# Fitting a minibinder to a GrpB family protein

How does a small protein meet a surface that mixes charges, polar loops and oily side chains? Covering the oily parts is favorable, but every polar group pulled out of water needs a new partner. That is the problem this site on a GrpB family protein poses for a 76-residue minibinder.

Target sequence: MEAAAPITLVDVRELAPLAQEVIASFERDLGSALANVEVHHIGATSLPFGLTKGDVDVNVRVDESRFPAVVETLDERLAAAQPDNWTATFASFSADAYALPLGVQVTVIGSPDDFLLALRDHMRADASLLRRYDNIKVAAASGGSDAYWMAKDALLRQVLSTMRRGHRG

Starting binder: MSNSDYANEEFVERFMEQAPTEEALEALLDRIFEGYGPSSRYYRRRIRELYRKRDSLTDEDKEDLNLLFKLPDVFS

The two are predicted to dock like this:
Amino acid sequence: MEAAAPITLVDVRELAPLAQEVIASFERDLGSALANVEVHHIGATSLPFGLTKGDVDVNVRVDESRFPAVVETLDERLAAAQPDNWTATFASFSADAYALPLGVQVTVIGSPDDFLLALRDHMRADASLLRRYDNIKVAAASGGSDAYWMAKDALLRQVLSTMRRGHRG
Amino acid sequence: MSNSDYANEEFVERFMEQAPTEEALEALLDRIFEGYGPSSRYYRRRIRELYRKRDSLTDEDKEDLNLLFKLPDVFS
């Protein structure tokens, strides 16, 4: 994995056609199982520029009543990711069979875990945040460190805090 | 009580059930951060700090704990 070793980073714009293919294939594979749920491209490949390891991430946003059935269906078709983290409002999955590695996070609308789409939108709207995040990734690629995770955590928490203030002016 | 308060309480309950001892906590962290190696040291430290005061977590601490388990994968 990426612990202590350099990682290869790719420009997200180079991956855009493949990322779209992955998402389209995922939606086709699931078909009616995704009826009446929201499916959103999130994560690094959803941003207008920047570097990425090459994963495609999707947020499946559901009403609370739909969550158990959607999770059960995905659990039958994809690999569970970090099931120790799952609750009544959050589950996650991975798949390696697509053109790029796929990550899926299922979240209940309005829950504390329902922040991924808004976070994406704030990152998309602020080029200085995007450049700052890329600098953090570039520094990590040359050695990976505790400092990378601390900087990432601080940046993401700052954006989450700004999202709450921004809604109120 | 809001949905966010309820969901954080549920996560903390599941966390405590999985980590009844410090040994169990370390096993949980190893599973969660498998493949991250030493670069996950920041998150492990922050989680251990909250675990040590687990009998007295504030609402802010519970939200913090939930995010520490979720944010490592965001935008990776």
């Amino acid at each position: 994995m990426e612990a202590a070793a350099p990682i290869t980073l790719v420009d997200v714009r180079e991956l855009a056609p493949l990322a779209q293919e992955v998402i389209a294939s995922f939606e086709r594979d699931l078909g009616s199982a995704l009826a009446n749920v929201e499916v959103h491209h999130i994560g690094a490949t959803s941003l207008p520029f920047g570097l990425t390891k090459g994963d495609v991430d999707v947020n499946v946003r559901v009403d609370e009543s739909r969550f158990p059935a959607v999770v059960e269906t995905l659990d039958e078709r994809l690999a569970a990711a970090q099931p120790d983290n799952w609750t009544a409002t959050f589950a996650s999955f991975s798949a390696d069979a697509y053109a790029l590695p796929l990550g899926v996070q299922v979240t209940v609308i309005g829950s504390p875990d329902d922040f991924l789409l808004a976070l994406r939108d704030h990152m998309r709207a602020d080029a200085s945040l995007l450049r700052r995040y890329d600098n953090i990734k570039v520094a990590a690629a040359s050695g990976g460190s505790d400092a990378y995770w601390m900087a990432k955590d601080a940046l993401l928490r700052q954006v989450l805090s700004t999202m709450r203030r921004g809604h109120r002016g | 009580m809001s949905n966010s308060d309820y969901a954080n309480e549920e996560f903390v309950e599941r966390f405590m059930e999985q980590a009844p001892t410090e040994e169990a906590l370390e096993a949980l962290l190893d599973r969660i951060f498998e493949g991250y190696g030493p670069s996950s040291r920041y998150y492990r430290r922050r989680i251990r700090e909250l675990y040590r005061k687990r009998d007295s977590l504030t609402d802010e601490d519970k939200e913090d704990l939930n995010l520490l388990f979720k944010l490592p994968d965001v935008f990776s």

Every structure and every change in binding here is a prediction, with no measurement behind it. Each design is made from the current lead, the best binder so far.

## Helices 1, 3 and 4

What happens with D to S at position 64, in binder helix 4, where the aspartate forms a salt bridge with target R157? By the model, the design is about as likely to bind, and the starting binder remains the current lead. The serine hydrogen-bonds to R157, which may make up for the lost charge pair.

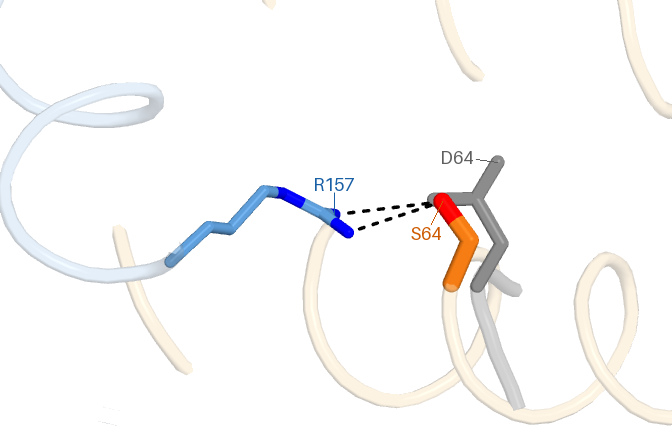
D to S at position 64 beside target R157, with the old side chain gray, the new one orange and the target blue. Throughout, dashed lines are the polar contacts of just the one model drawn; some don't hold up in repeat predictions, and the text doesn't count them.

What about R to K at position 14 with S to E at position 39? The arginine, in helix 1, hydrogen-bonds to the backbone of target W86 and rests against T87; the serine, in helix 3, touches and hydrogen-bonds to target W149. The model finds this design more likely to bind, and both edits carry forward. Binder K14 bonds to the backbones of both target P83 and W86, while binder E39 stays against W149 without the hydrogen bonds. A better grip on the target's backbone could explain the gain, though this pair alone cannot assign credit.

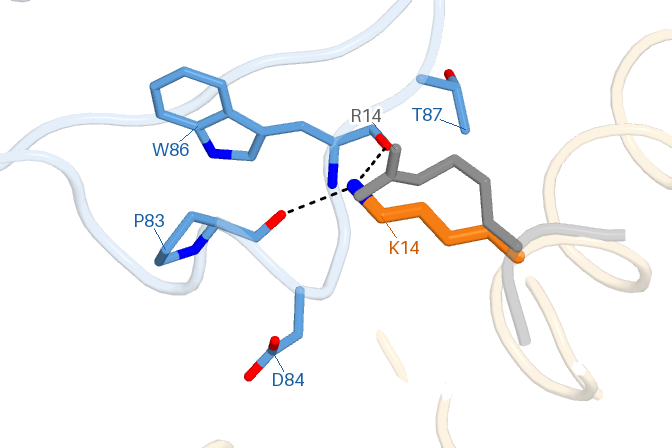
R to K at position 14, with target P83, D84, W86 and T87.

How does F to M at position 11 fare alongside L to F at position 68? Binder F11, in helix 1, lies against target N85 and T87, while binder L68, in helix 4, only grazes target D153 and R157. Predicted binding becomes far less likely, and neither edit stays. The methionine keeps the same partners, and the new phenylalanine meets R157. Nearby, binder D64 and L67 each lose a contact with R157, so crowding is possible, but so is a cost from removing the ring at 11.

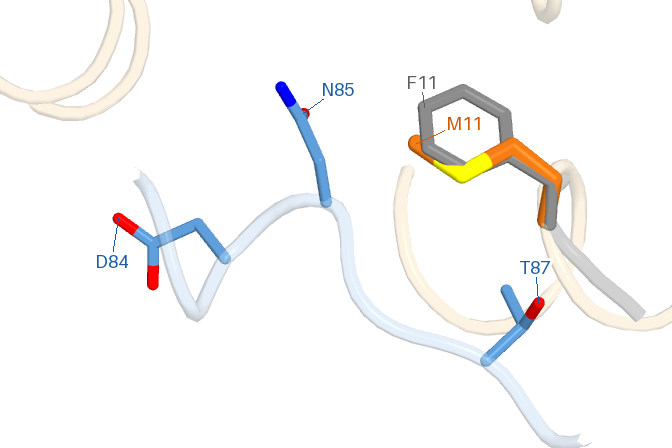
F to M at position 11, with target D84, N85 and T87.

Within helix 4, what follows from L to E at position 67 and F to W at position 75? The leucine touches target F115, R157 and L160; the phenylalanine nestles among target residues including L47, L119, M123, Y133 and L156. This design is far less likely to bind, by the model, and is dropped. The glutamate pairs with target R164 but remains against oily F115 and L160. The tryptophan occupies the same pocket, trading backbone hydrogen bonds to target Y133 and K137 for one to K152. Either misplaced charge or extra bulk could be responsible.

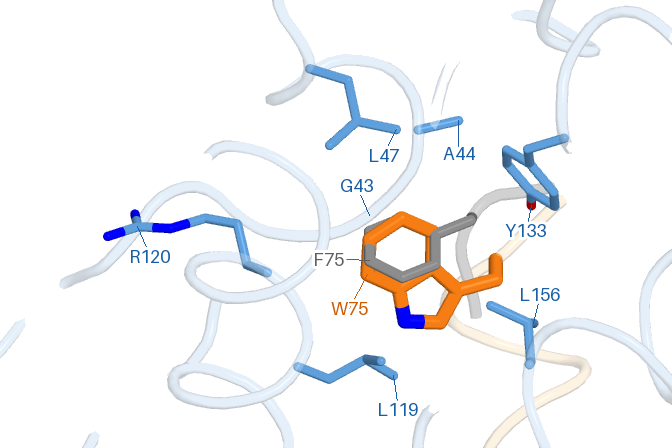
F to W at position 75, among target residues including L47, L119, Y133 and L156.

And K to H at position 14 with L to A at position 71? The lysine holds the target backbone at P83 and W86, and the helix 4 leucine covers target F115, L156 and L160. The model makes binding far less likely, so the current lead stands. It cannot place this binder reliably, leaving no new contacts to read. Histidine has less reach and alanine covers less surface, and either might matter.

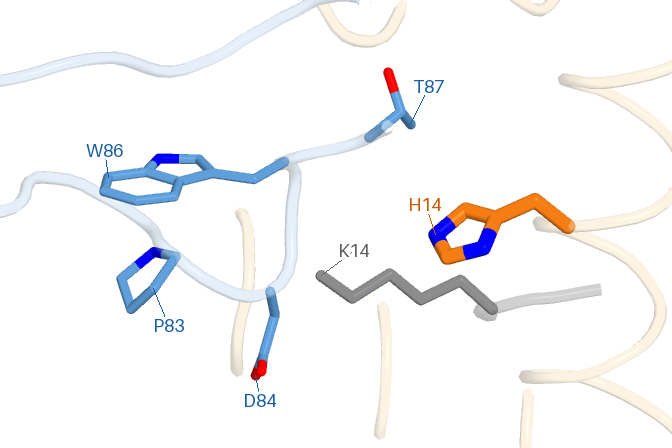
K to H at position 14, with target P83, D84, W86 and T87.

## Around target D84, N85 and W149

What does M make of the site in R to M at position 31, where the helix 2 arginine forms a salt bridge with target D84? The design is far less likely to bind in the model, and R31 stays. Methionine hardly reaches D84. Since this edit comes alone, it suggests that a long neutral chain cannot replace the charged arginine.

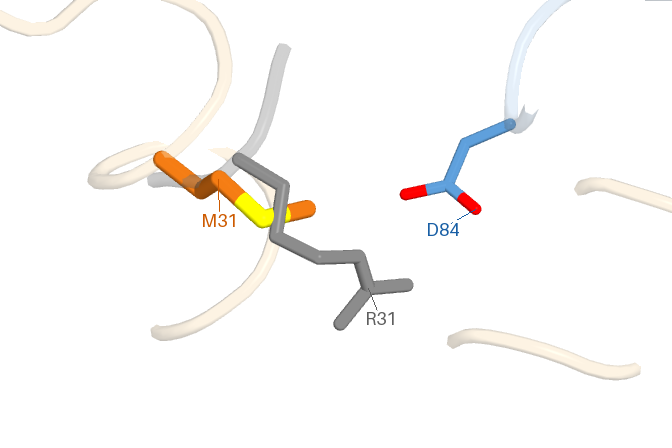
R to M at position 31, beside target D84.

What if E to I at position 39 comes with F to L at position 69? The glutamate rests on target W149; the phenylalanine, in helix 4, lies against target N85 and bonds to it through its own backbone. Binding is predicted to be far less likely, and both edits are discarded. No dependable arrangement of the complex emerges, so contacts cannot say which edit is responsible.

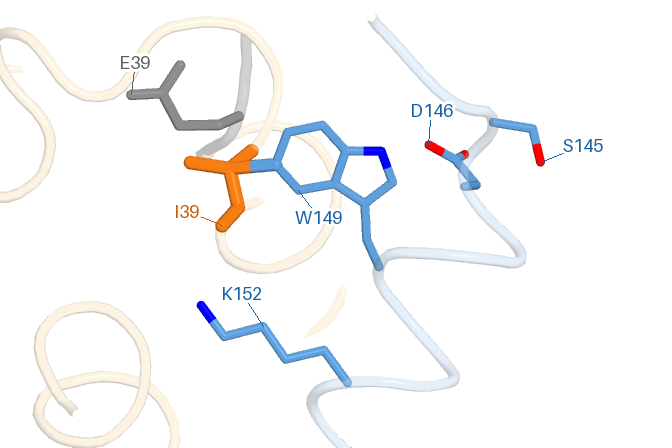
E to I at position 39, with target S145, D146, W149 and K152.

How about E to S at position 39 alone, returning the residue against target W149 to its starting identity? The modelled likelihood of binding is about unchanged, and the current lead keeps E39. Serine touches target S145 and hydrogen-bonds to W149. With the two residues apparently interchangeable, the earlier gain probably belongs to binder K14.

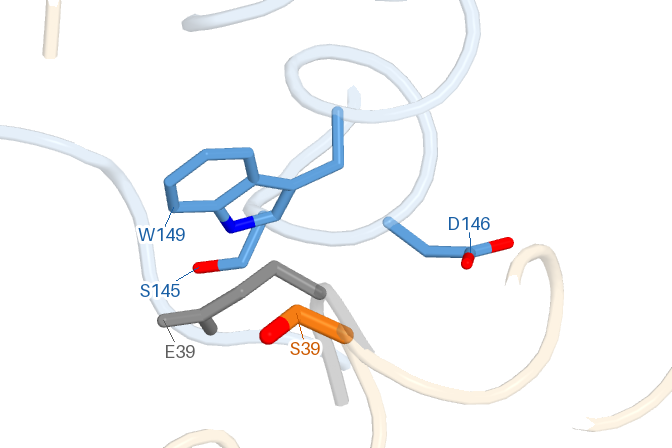
E to S at position 39, with target S145, D146 and W149.

What comes of Y to V at position 36 and Y to K at position 43? The first tyrosine, in a loop, brushes target Q82; the second, in helix 3, lies against target W149 and D153. By the model, this design is less likely to bind, and both tyrosines stay. Valine finds no lasting partner, lysine scarcely meets D153, and binder R46 loses its salt bridge to D153. The ring at 43 may support this patch, although the edits are not tested apart.

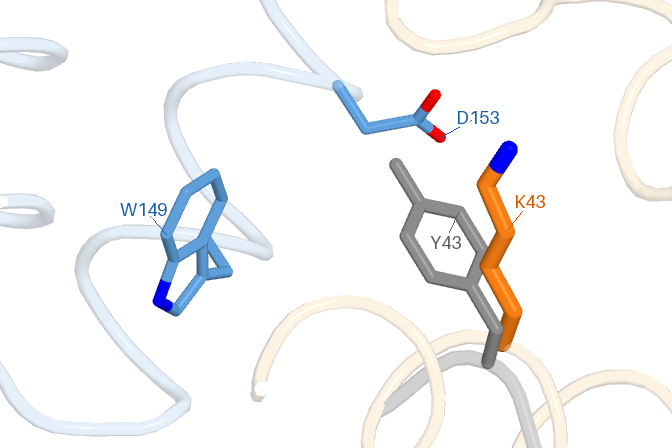
Y to K at position 43, with target W149 and D153.

What does F to L at position 69 do by itself, replacing the ring against target N85? It leaves the binder far less likely to bind, according to the model, and is not kept. Leucine only skims target Q82 and N85, and binder E10 and F11 lose contacts along target N85 to A88. Its shape seems to fit poorly, with effects that spread to helix 1.

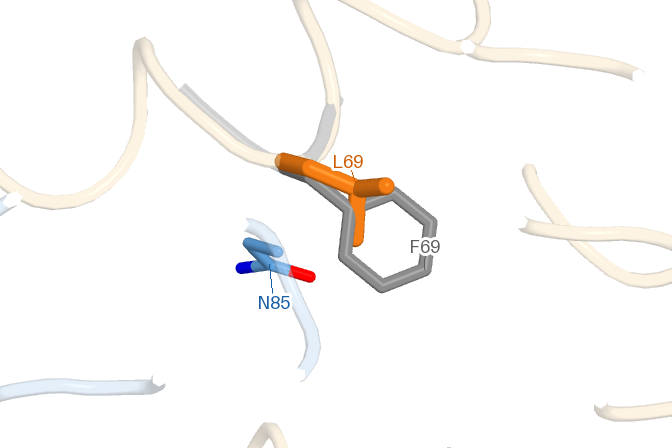
F to L at position 69, beside target N85.

And R to Y at position 31 with F to Y at position 69, changing the partners of target D84 and N85 together? The model judges binding less likely, leaving the current lead in place. Both tyrosines touch target Q82, and binder Y69 hydrogen-bonds to Q82 and N85. However, the binder shifts, and D84 loses its salt bridge and its packing with binder K14 and L28. The new bonds may not repay those losses.

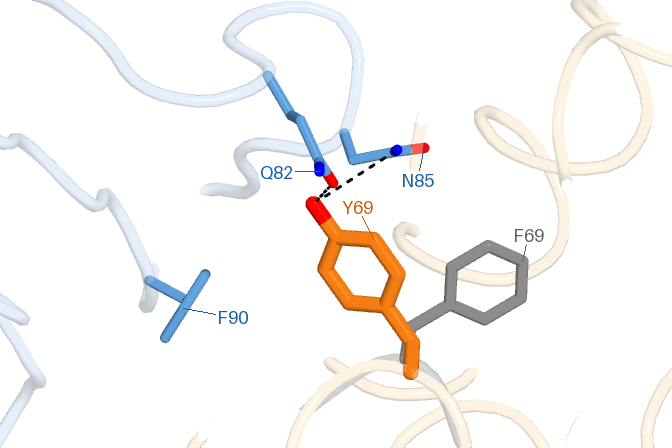
F to Y at position 69, with target Q82, N85 and F90.

What about R to D at position 31, reversing the charge that pairs with target D84? This design is less likely to bind, by the model, and is set aside. Two negative charges now sit close together. Loss of the salt bridge fits all the replacements at 31, but the contacts do not explain why aspartate costs less than methionine.

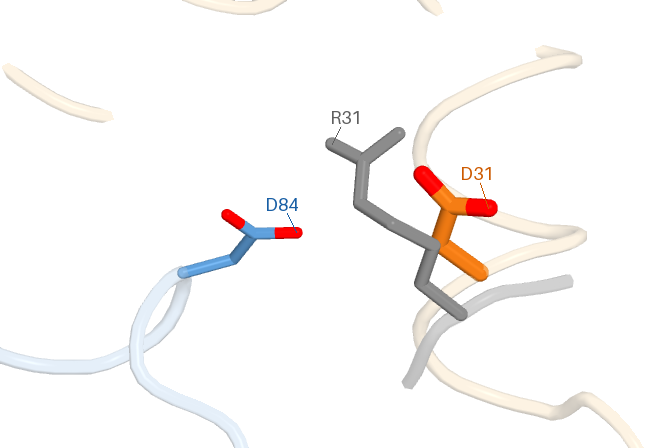
R to D at position 31, beside target D84.

## The two ends of the binder

What happens with P to F at position 72, late in helix 4, where the proline's backbone hydrogen-bonds to target K152? The model finds the design more likely to bind, and it becomes the current lead. The phenylalanine has no consistent target contact in this structure. Elsewhere, binder Y6 settles against target F115 and L160, and binder N8 bonds to target T89, while a few other contacts disappear. The benefit may be indirect, perhaps because removing proline frees the backbone to adjust.

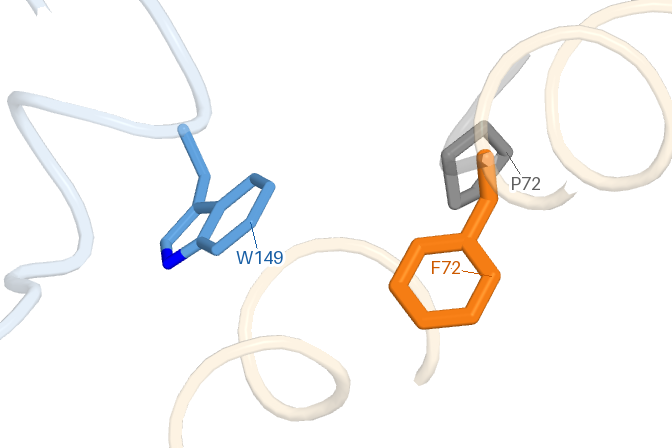
P to F at position 72, with target W149.

How does D to E at position 5 fare with F to I at position 69? The aspartate, in the opening loop, just reaches target P112 and R164, and the phenylalanine still lies against target N85. Binding is more likely, by the model, and both edits carry forward. The longer glutamate rests against R164, and isoleucine keeps the N85 contact that leucine largely lost. Reach or branching may help, but neither edit is isolated, and the binder has changed since leucine was tried.

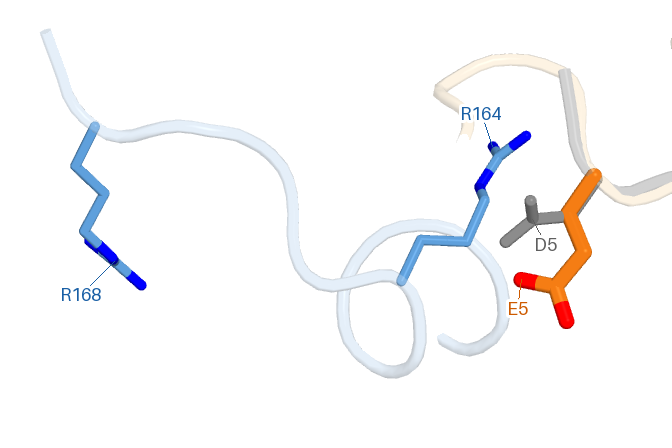
D to E at position 5, with target R164 and R168.

What of A to T at position 7, where the loop alanine only brushes target P112? The design is predicted to be far less likely to bind, so alanine stays. Threonine also makes little contact, while binder Y6 loses target F115 and binder N8 loses target T89 and P112. A larger, branched side chain plausibly disturbs the loop that positions them.

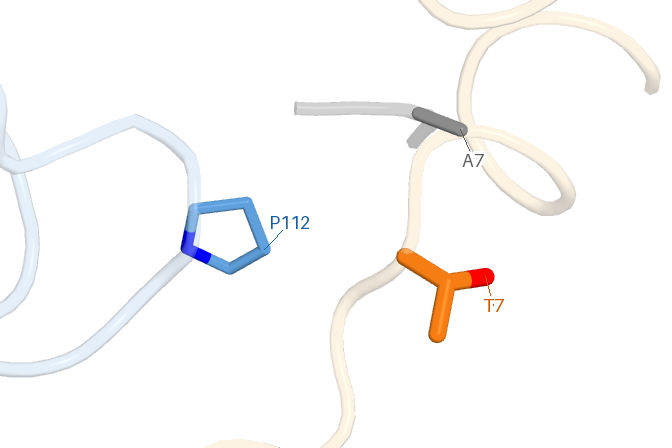
A to T at position 7 near target P112, with the old binder overlaid on the new pose.

## The whole interface

The best design carries D to E at position 5, R to K at position 14, S to E at position 39, F to I at position 69 and P to F at position 72. By the model, it is far more likely to bind than the start, and its interface is predicted with confidence.

Final binder: MSNSEYANEEFVEKFMEQAPTEEALEALLDRIFEGYGPESRYYRRRIRELYRKRDSLTDEDKEDLNLLIKLFDVFS

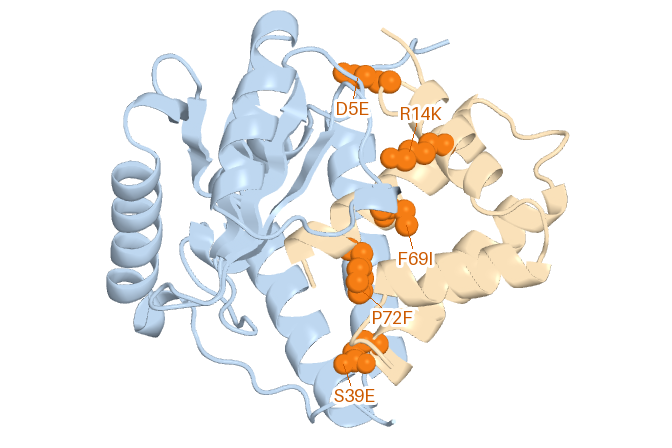
The final complex, with the target pale blue, the binder pale orange and side chains that differ from the start as orange spheres.

So what does this target want? Along target P83 to W86, the predictions favor binder K14 for backbone hydrogen bonds and R31 for a salt bridge with target D84. Binder position 69 appears to need close packing against target N85, which phenylalanine and isoleucine supply in their respective designs.

On the oily surface, the favored binder keeps L67, L71 and F75, and beside target N85 and W149 it keeps the rings of F11 and Y43, though all this evidence comes from paired edits. Phenylalanine is preferred to proline at binder position 72, and in the final complex it rests on target W149. Binder positions 39 and 64 accept either serine or their acidic residue.

The predictions argue against removing the positive charge at binder position 31, placing leucine at 69, or putting threonine at 7, in the loop through which binder E5, Y6 and N8 reach the target.